# Side-chain swaps in a minibinder against TATA-box-binding protein

This site on TATA-box-binding protein poses a problem of mixed chemistry. Its β-strands expose aliphatic and aromatic side chains alongside asparagines and threonines, with acidic and basic residues close by. A binder must cover the nonpolar surface while compensating the polar groups for any water it displaces.

Target sequence: MSEMEKITIENIVASTSLAEHLDLSKIALALEGSEYEPEQFPGLIYRLQEPKTAVLIFRSGKVNCTGAKNLDDVKKTIDIIIDKLKKADIEVYDNPDIIVQNIVAVYDLESNLNLTDIAMSLGLENVEYEPEQFPGLVYRVEEPKVVLLLFGSGKVVCTGAKEENEIEQAVIKVKKDLQKVGLI

Starting minibinder, 89 residues: MKLERKYVIEVIKKLEAEFPELFDENFIEIVEDAVMPSGGIVESKDDLLYKLLKLVGLDNSEKAKLLAKFADKFFDLLKEKYKEVKAAQ

The predicted pose of the binder on its target:
Amino acid sequence: MSEMEKITIENIVASTSLAEHLDLSKIALALEGSEYEPEQFPGLIYRLQEPKTAVLIFRSGKVNCTGAKNLDDVKKTIDIIIDKLKKADIEVYDNPDIIVQNIVAVYDLESNLNLTDIAMSLGLENVEYEPEQFPGLVYRVEEPKVVLLLFGSGKVVCTGAKEENEIEQAVIKVKKDLQKVGLI
Amino acid sequence: MKLERKYVIEVIKKLEAEFPELFDENFIEIVEDAVMPSGGIVESKDDLLYKLLKLVGLDNSEKAKLLAKFADKFFDLLKEKYKEVKAAQ
């Protein structure tokens, strides 16, 4: 089995385009519970309870989904918005392309980490540890291109991934690097 | 005890001018989502930073450092707003 079984996806940010233009004032009237205060924020905010996500809708037709914990919930969220807008006689695309912008995930190495030793052992090229400014060790992975944040507790935050398999690859890579130098 | 979402958003917005690099179009919603499950109350600066790190996308160490500074100031401002709201009740 893969390391994916131990990885917890905490947030997916995705975007799509539902139209070339959207009348946010009309949408605000149609979507009960939405928030649209254009002097404060240019987008309309609509929060779903099931799946538990937030949708940001912009005049340009751009729609962002945030807070999803899996890709199925991203799709469900966008489909729900499309249905609600169509029922309010707002013209939108039927099956827009959805682009995953970022996935943040957590993994537990189940071992305390000496971050100073890790920084010294792995060198400076892809590792940065400045505890006065940030409590974690920043480890950049180039392939896939993601960032791992390592903490003394053994918790790892993977951020910047655009696909779930990129998270798994990055976790495997950092585990191998730490095992090679005997730090896990 | 709870702090209403509008006050959390107000506090986040106070920090925009100082941390413009963090404030993309999704940031305010993501940050409030990090704290609203606990009712806008966080136990410590470390707890707040970890809640933010789990949700906010980062692409380099400079943004991680900025987010840590943001979290420190956000924590202090949240506590001040909580005391202010509590005193007004």

All structures and binding outcomes here come from computation, and none from experiment. Each candidate is made from, and compared with, the parent sequence, meaning the best design up to that point.

## 1. N26L and D33E

Together, N26L and D33E are predicted to diminish binding greatly, and neither is retained. In the parent sequence, binder Asn26 in helix 2 hydrogen-bonds to target Asn64 and rests against target Thr66, while binder Asp33 only grazes target Lys52. Leucine cannot form that hydrogen bond, which may explain the loss, but the candidate has no reliable bound structure and neither swap is isolated.

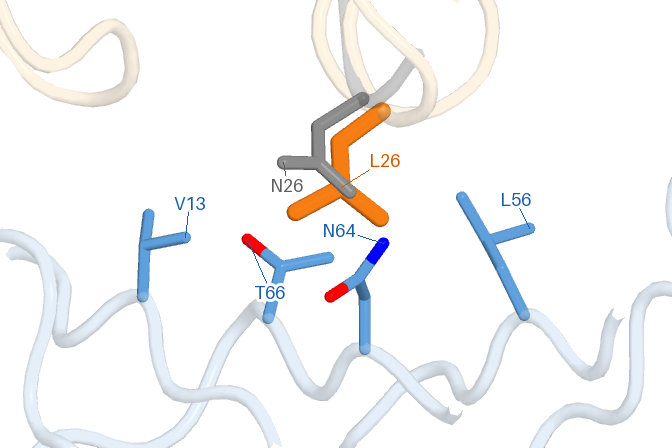
N26L near target Val13, Leu56, Asn64 and Thr66, with the old side chain in gray, the new one in orange and target residues in blue. The close-ups each come from a single predicted structure, whose polar contacts are dashed; the description keeps to bonds found in a majority of the models.

## 2. K54V

The K54V candidate is predicted to bind much more weakly and is dropped. Binder Lys54 extends from helix 3 to lie against target Glu10 and Val106. Valine probably lacks the reach, and it offers no positive charge to complement the glutamate, although the model cannot place this candidate with confidence.

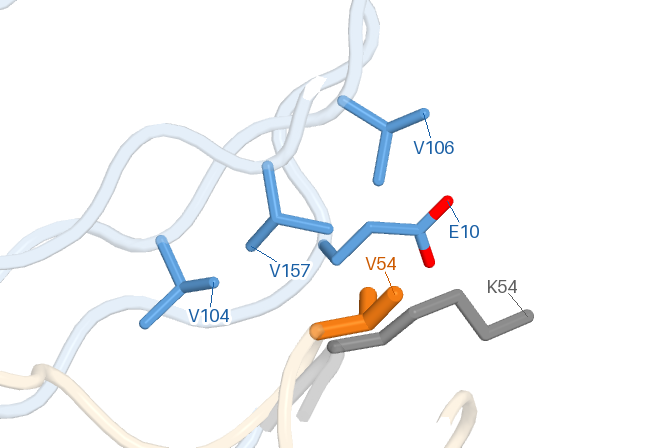
K54V overlaid on the parent pose, with target Glu10, Val104, Val106 and Val157.

## 3. K65R

K65R is computed to be strongly unfavorable, so the parent sequence stands. Binder Lys65 in helix 4 forms salt bridges with target Glu128 and Glu130 and touches target Gln133. Arginine preserves the charge, yet no dependable complex emerges. Its broader guanidinium group may fit poorly here, but the contacts do not establish a cause.

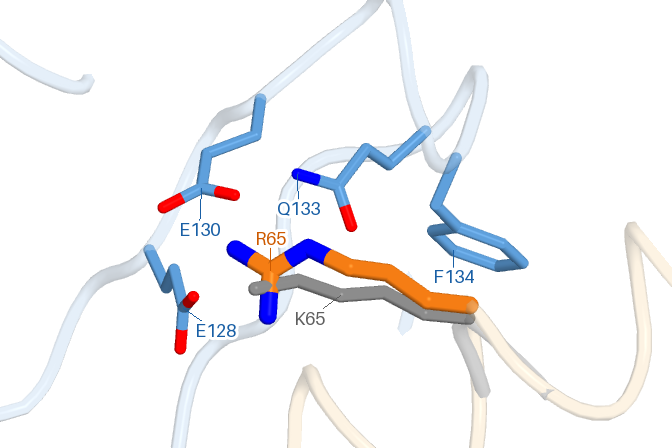
K65R overlaid on the parent pose, with target Glu128, Glu130, Gln133 and Phe134.

## 4. G57K

G57K is predicted to boost binding greatly and enters the parent sequence. Binder Gly57, in a loop, only brushes target Asn102, Val104 and Thr159. Lysine settles against target Asn102 and Gly160, while binder Val56 gains a backbone hydrogen bond to target Thr159 and binder Asn26 reaches target Leu56. These additions seem to outweigh any repulsion from nearby target Lys162.

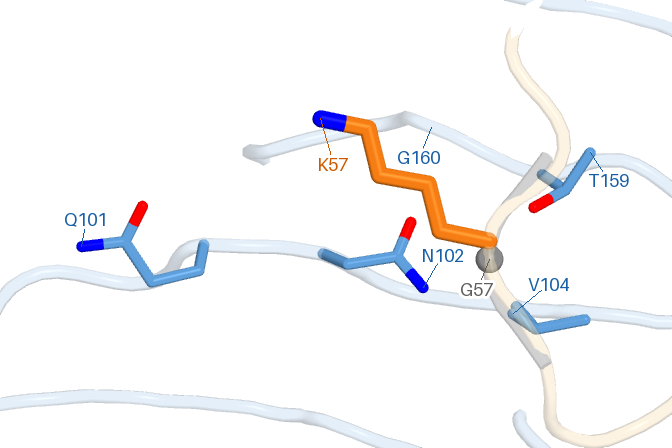
G57K with target Gln101, Asn102, Val104, Thr159 and Gly160.

## 5. N26V and K65L

Combining N26V with K65L is predicted to destabilize the complex severely, and both are discarded. Binder Val26 touches target Val13 and Asn64 but cannot keep the hydrogen bond to the latter. Binder Leu65 stays against target Gln133 while giving up the salt bridge to target Glu130. Each swap removes a polar interaction, so either or both could be responsible.

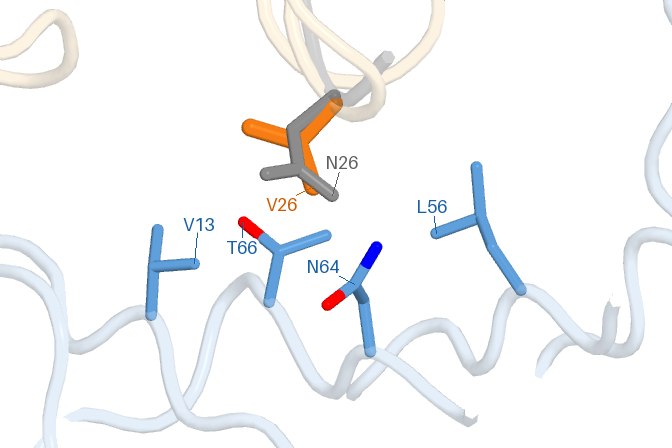
N26V with target Val13, Leu56, Asn64 and Thr66.

## 6. N60V

By the model, the N60V candidate is far less likely to bind, and it is set aside. Binder Asn60, a loop residue, makes only glancing contact with target Val138 and Val147, which does not explain so large an effect. The valine candidate has no well-defined placement. One possibility is that the loop needs a backbone conformation that a β-branched residue resists.

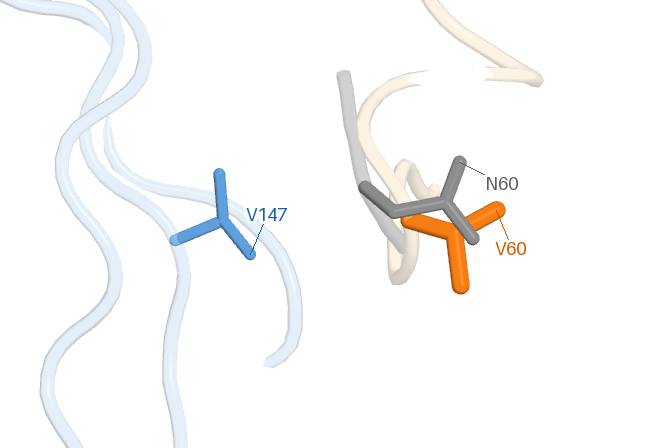
N60V beside target Val147.

## 7. P37N and L55A

With P37N and L55A, the candidate is predicted to bind more tightly and becomes the parent sequence. In helix 2, binder Pro37 has no persistent target contact, whereas Asn37 hydrogen-bonds to target Lys52. In helix 3, binder Ala55 keeps the backbone hydrogen bond to target Asn11 without leucine's packing against it. Binder Ile30 gains contact with target Thr66, and binder Val56 loses its bond to target Thr159. The benefit cannot be assigned to either swap alone.

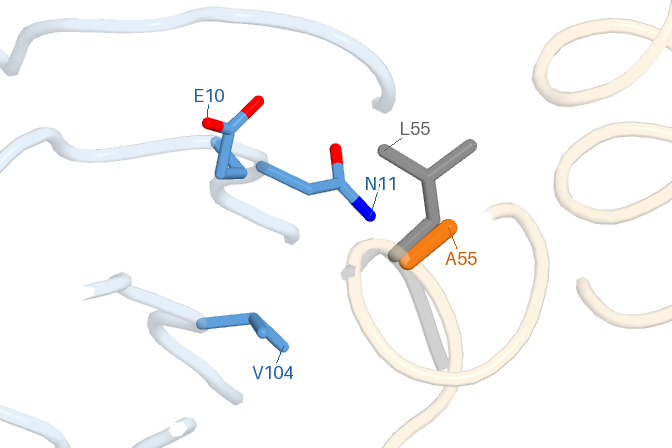
L55A with target Glu10, Asn11 and Val104.

## 8. K57R

K57R leaves predicted binding essentially unchanged, and lysine stays. Binder Arg57 keeps the contact with target Asn102 and hydrogen-bonds to the backbone of target Gln101, but no longer lies against target Gly160. Its charge remains near target Lys162. The gain and loss may roughly cancel.

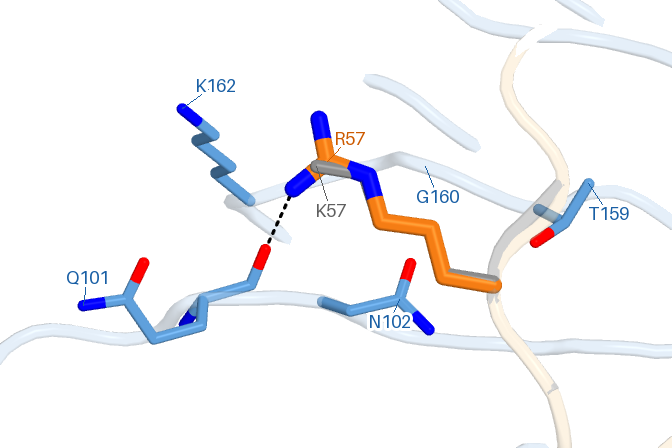
K57R with target Gln101, Asn102, Thr159, Gly160 and Lys162.

## 9. A64R

A64R is computed to be unfavorable and is not carried forward. Binder Ala64 in helix 4 sits against target Phe134. Arginine keeps that contact, reaches target Val138 and forms a salt bridge with target Glu128. However, binder Ser61 loses its packing against target Glu128 and Val138, as does binder Lys65 against target Glu130. The longer side chain appears to gain contacts at its neighbors' expense.

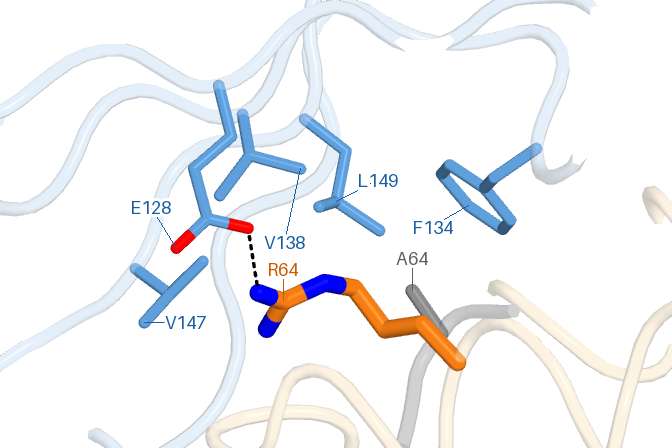
A64R with target Glu128, Phe134, Val138, Val147 and Leu149.

## 10. A64Y

A64Y is predicted to diminish binding sharply, so alanine remains. Tyrosine extends beyond target Phe134 to target Val138, Val147 and Leu149. Binder Ser61 again loses its packing, and binder Lys57 parts from target Gly160. Taken with A64R, this suggests that bulk here disturbs the seating of helix 4 and the preceding loop, even when the ring finds nonpolar partners.

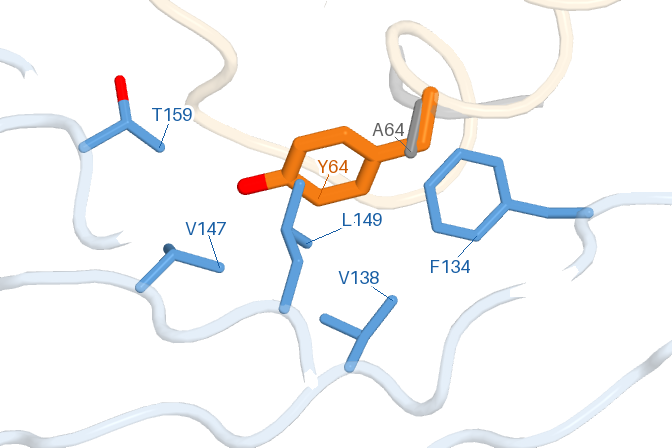
A64Y with target Phe134, Val138, Val147, Leu149 and Thr159.

## 11. N26S and K54H

The candidate bearing N26S and K54H is predicted to bind far more weakly and is dropped. Serine may be too short to reproduce binder Asn26's hydrogen bond to target Asn64. Histidine, shorter than lysine and mostly neutral, may substitute poorly for binder Lys54 against target Glu10 and Val106. Both readings are tentative, because the swaps are paired and the bound geometry is uncertain.

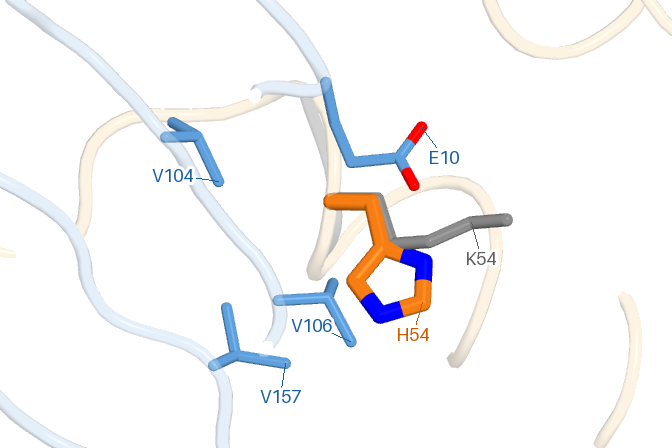
K54H overlaid on the parent pose, with target Glu10, Val104, Val106 and Val157.

## 12. R5A

R5A is predicted to destabilize the complex markedly and is rejected. Binder Arg5 in helix 1 lies against target Arg47 despite their like charges, whereas alanine merely skims target Glu35. Binder Lys13 loses its hydrogen bond to target Gln40, and binder Asn26 leaves target Leu56 and Thr66. Binder Glu29 forms new contacts with those residues, and binder Ile28 meets target Phe41. Such scattered changes suggest that the arginine helps position helices 1 and 2 on the target.

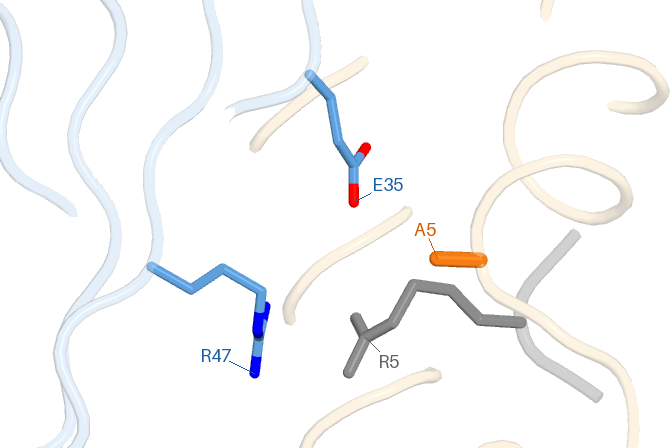
R5A with target Glu35 and Arg47.

## 13. E29V

E29V is computed to be favorable and joins the parent sequence. Binder Glu29 in helix 2 forms a salt bridge with target Arg47 but lies over nonpolar target Ala54 and Leu56. Valine nestles against target Ile45 and Leu56, and binder Asp33 switches its salt bridge from target Lys52 to Arg47. Binder Asn37 loses its bond to target Lys52, and binder Asn26 its contact with target Leu56. The gain plausibly comes from covering a hydrophobic patch without burying a carboxylate, while the target arginine stays paired.

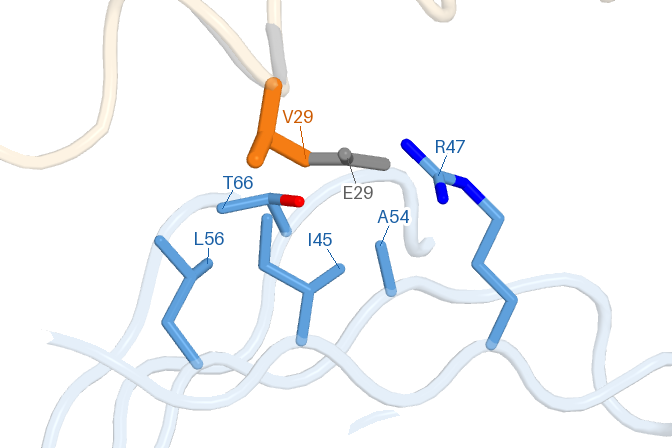
E29V with target Ile45, Arg47, Ala54, Leu56 and Thr66.

## 14. K13T and Y50W

K13T with Y50W is computed to be roughly neutral, leaving the parent sequence as it is. In helix 1, binder Thr13 loses lysine's hydrogen bond to target Gln40. In helix 3, binder Trp50 covers target Val106, Phe151, Lys155 and Val157, where tyrosine makes no lasting contact. The swaps may offset each other, or both may matter little.

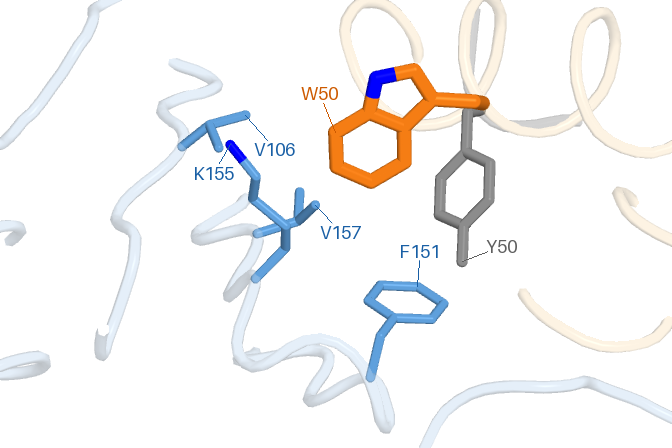
Y50W with target Val106, Phe151, Lys155 and Val157.

## 15. N26Y and K65Y

N26Y and K65Y make the candidate much less likely to bind, by the model, and neither is kept. They replace binder Asn26, which hydrogen-bonds to target Asn64, and binder Lys65, which pairs with target Glu130. Crowding by the rings and loss of charge are both plausible causes, but there is no trustworthy complex to inspect.

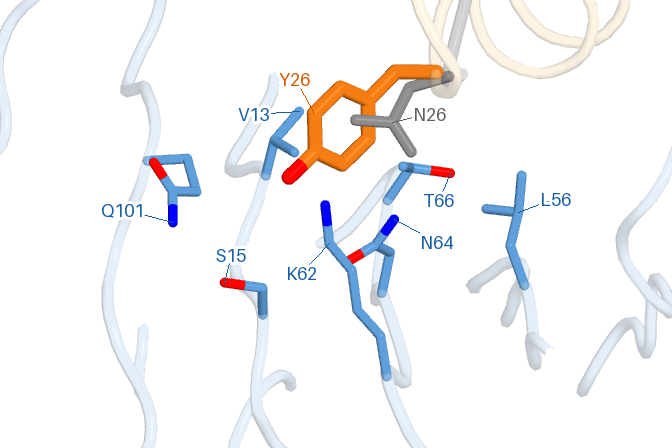
N26Y with target Val13, Leu56, Lys62, Asn64 and Thr66 among the surrounding residues.

## The resulting design and the target's preferences

The best design carries E29V, P37N, L55A and G57K. It is predicted to bind much more tightly than the start, with a confidently modelled interface.

Final sequence: MKLERKYVIEVIKKLEAEFPELFDENFIVIVEDAVMNSGGIVESKDDLLYKLLKAVKLDNSEKAKLLAKFADKFFDLLKEKYKEVKAAQ

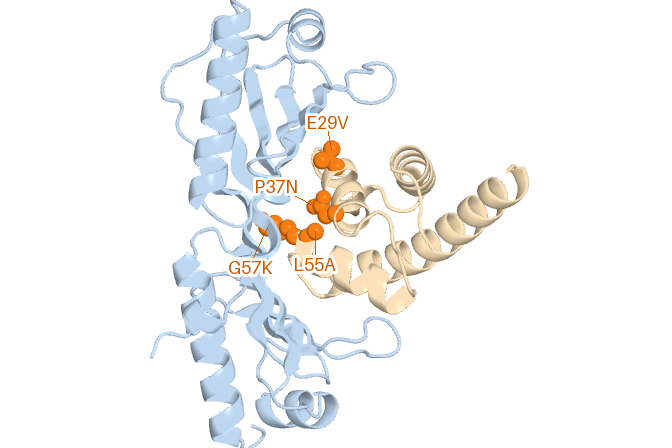
The final complex, with the target in pale blue, the binder in pale orange and side chains that differ from the start as orange spheres.

The predictions favor a compact hydrophobic residue at binder position 29, over target Ile45 and Leu56, with binder Glu32 and Asp33 pairing with target Arg47. At binder position 57 they favor a long side chain, lysine or arginine, against target Asn102. Binder Leu49 and Leu53 cover target Pro135, Phe134 and Phe151, and binder Glu25 pairs with target Lys62, though these positions are untested. Binder Asn37 and Ala55 are supported only as a pair.

The predictions also favor keeping binder Arg5 against target Arg47, binder Lys54 against target Glu10 and Val106, binder Lys65 beside target Glu130, and Asn60 in the binder's loop. Binder Asn26 appears worth retaining for its hydrogen bond to target Asn64, although it is never swapped alone. The changes to avoid, by the model, are shortening binder Arg5 or Lys54, treating arginine as equivalent to binder Lys65, and adding bulk at binder Ala64, where a small side chain against target Phe134 leaves the neighboring contacts intact.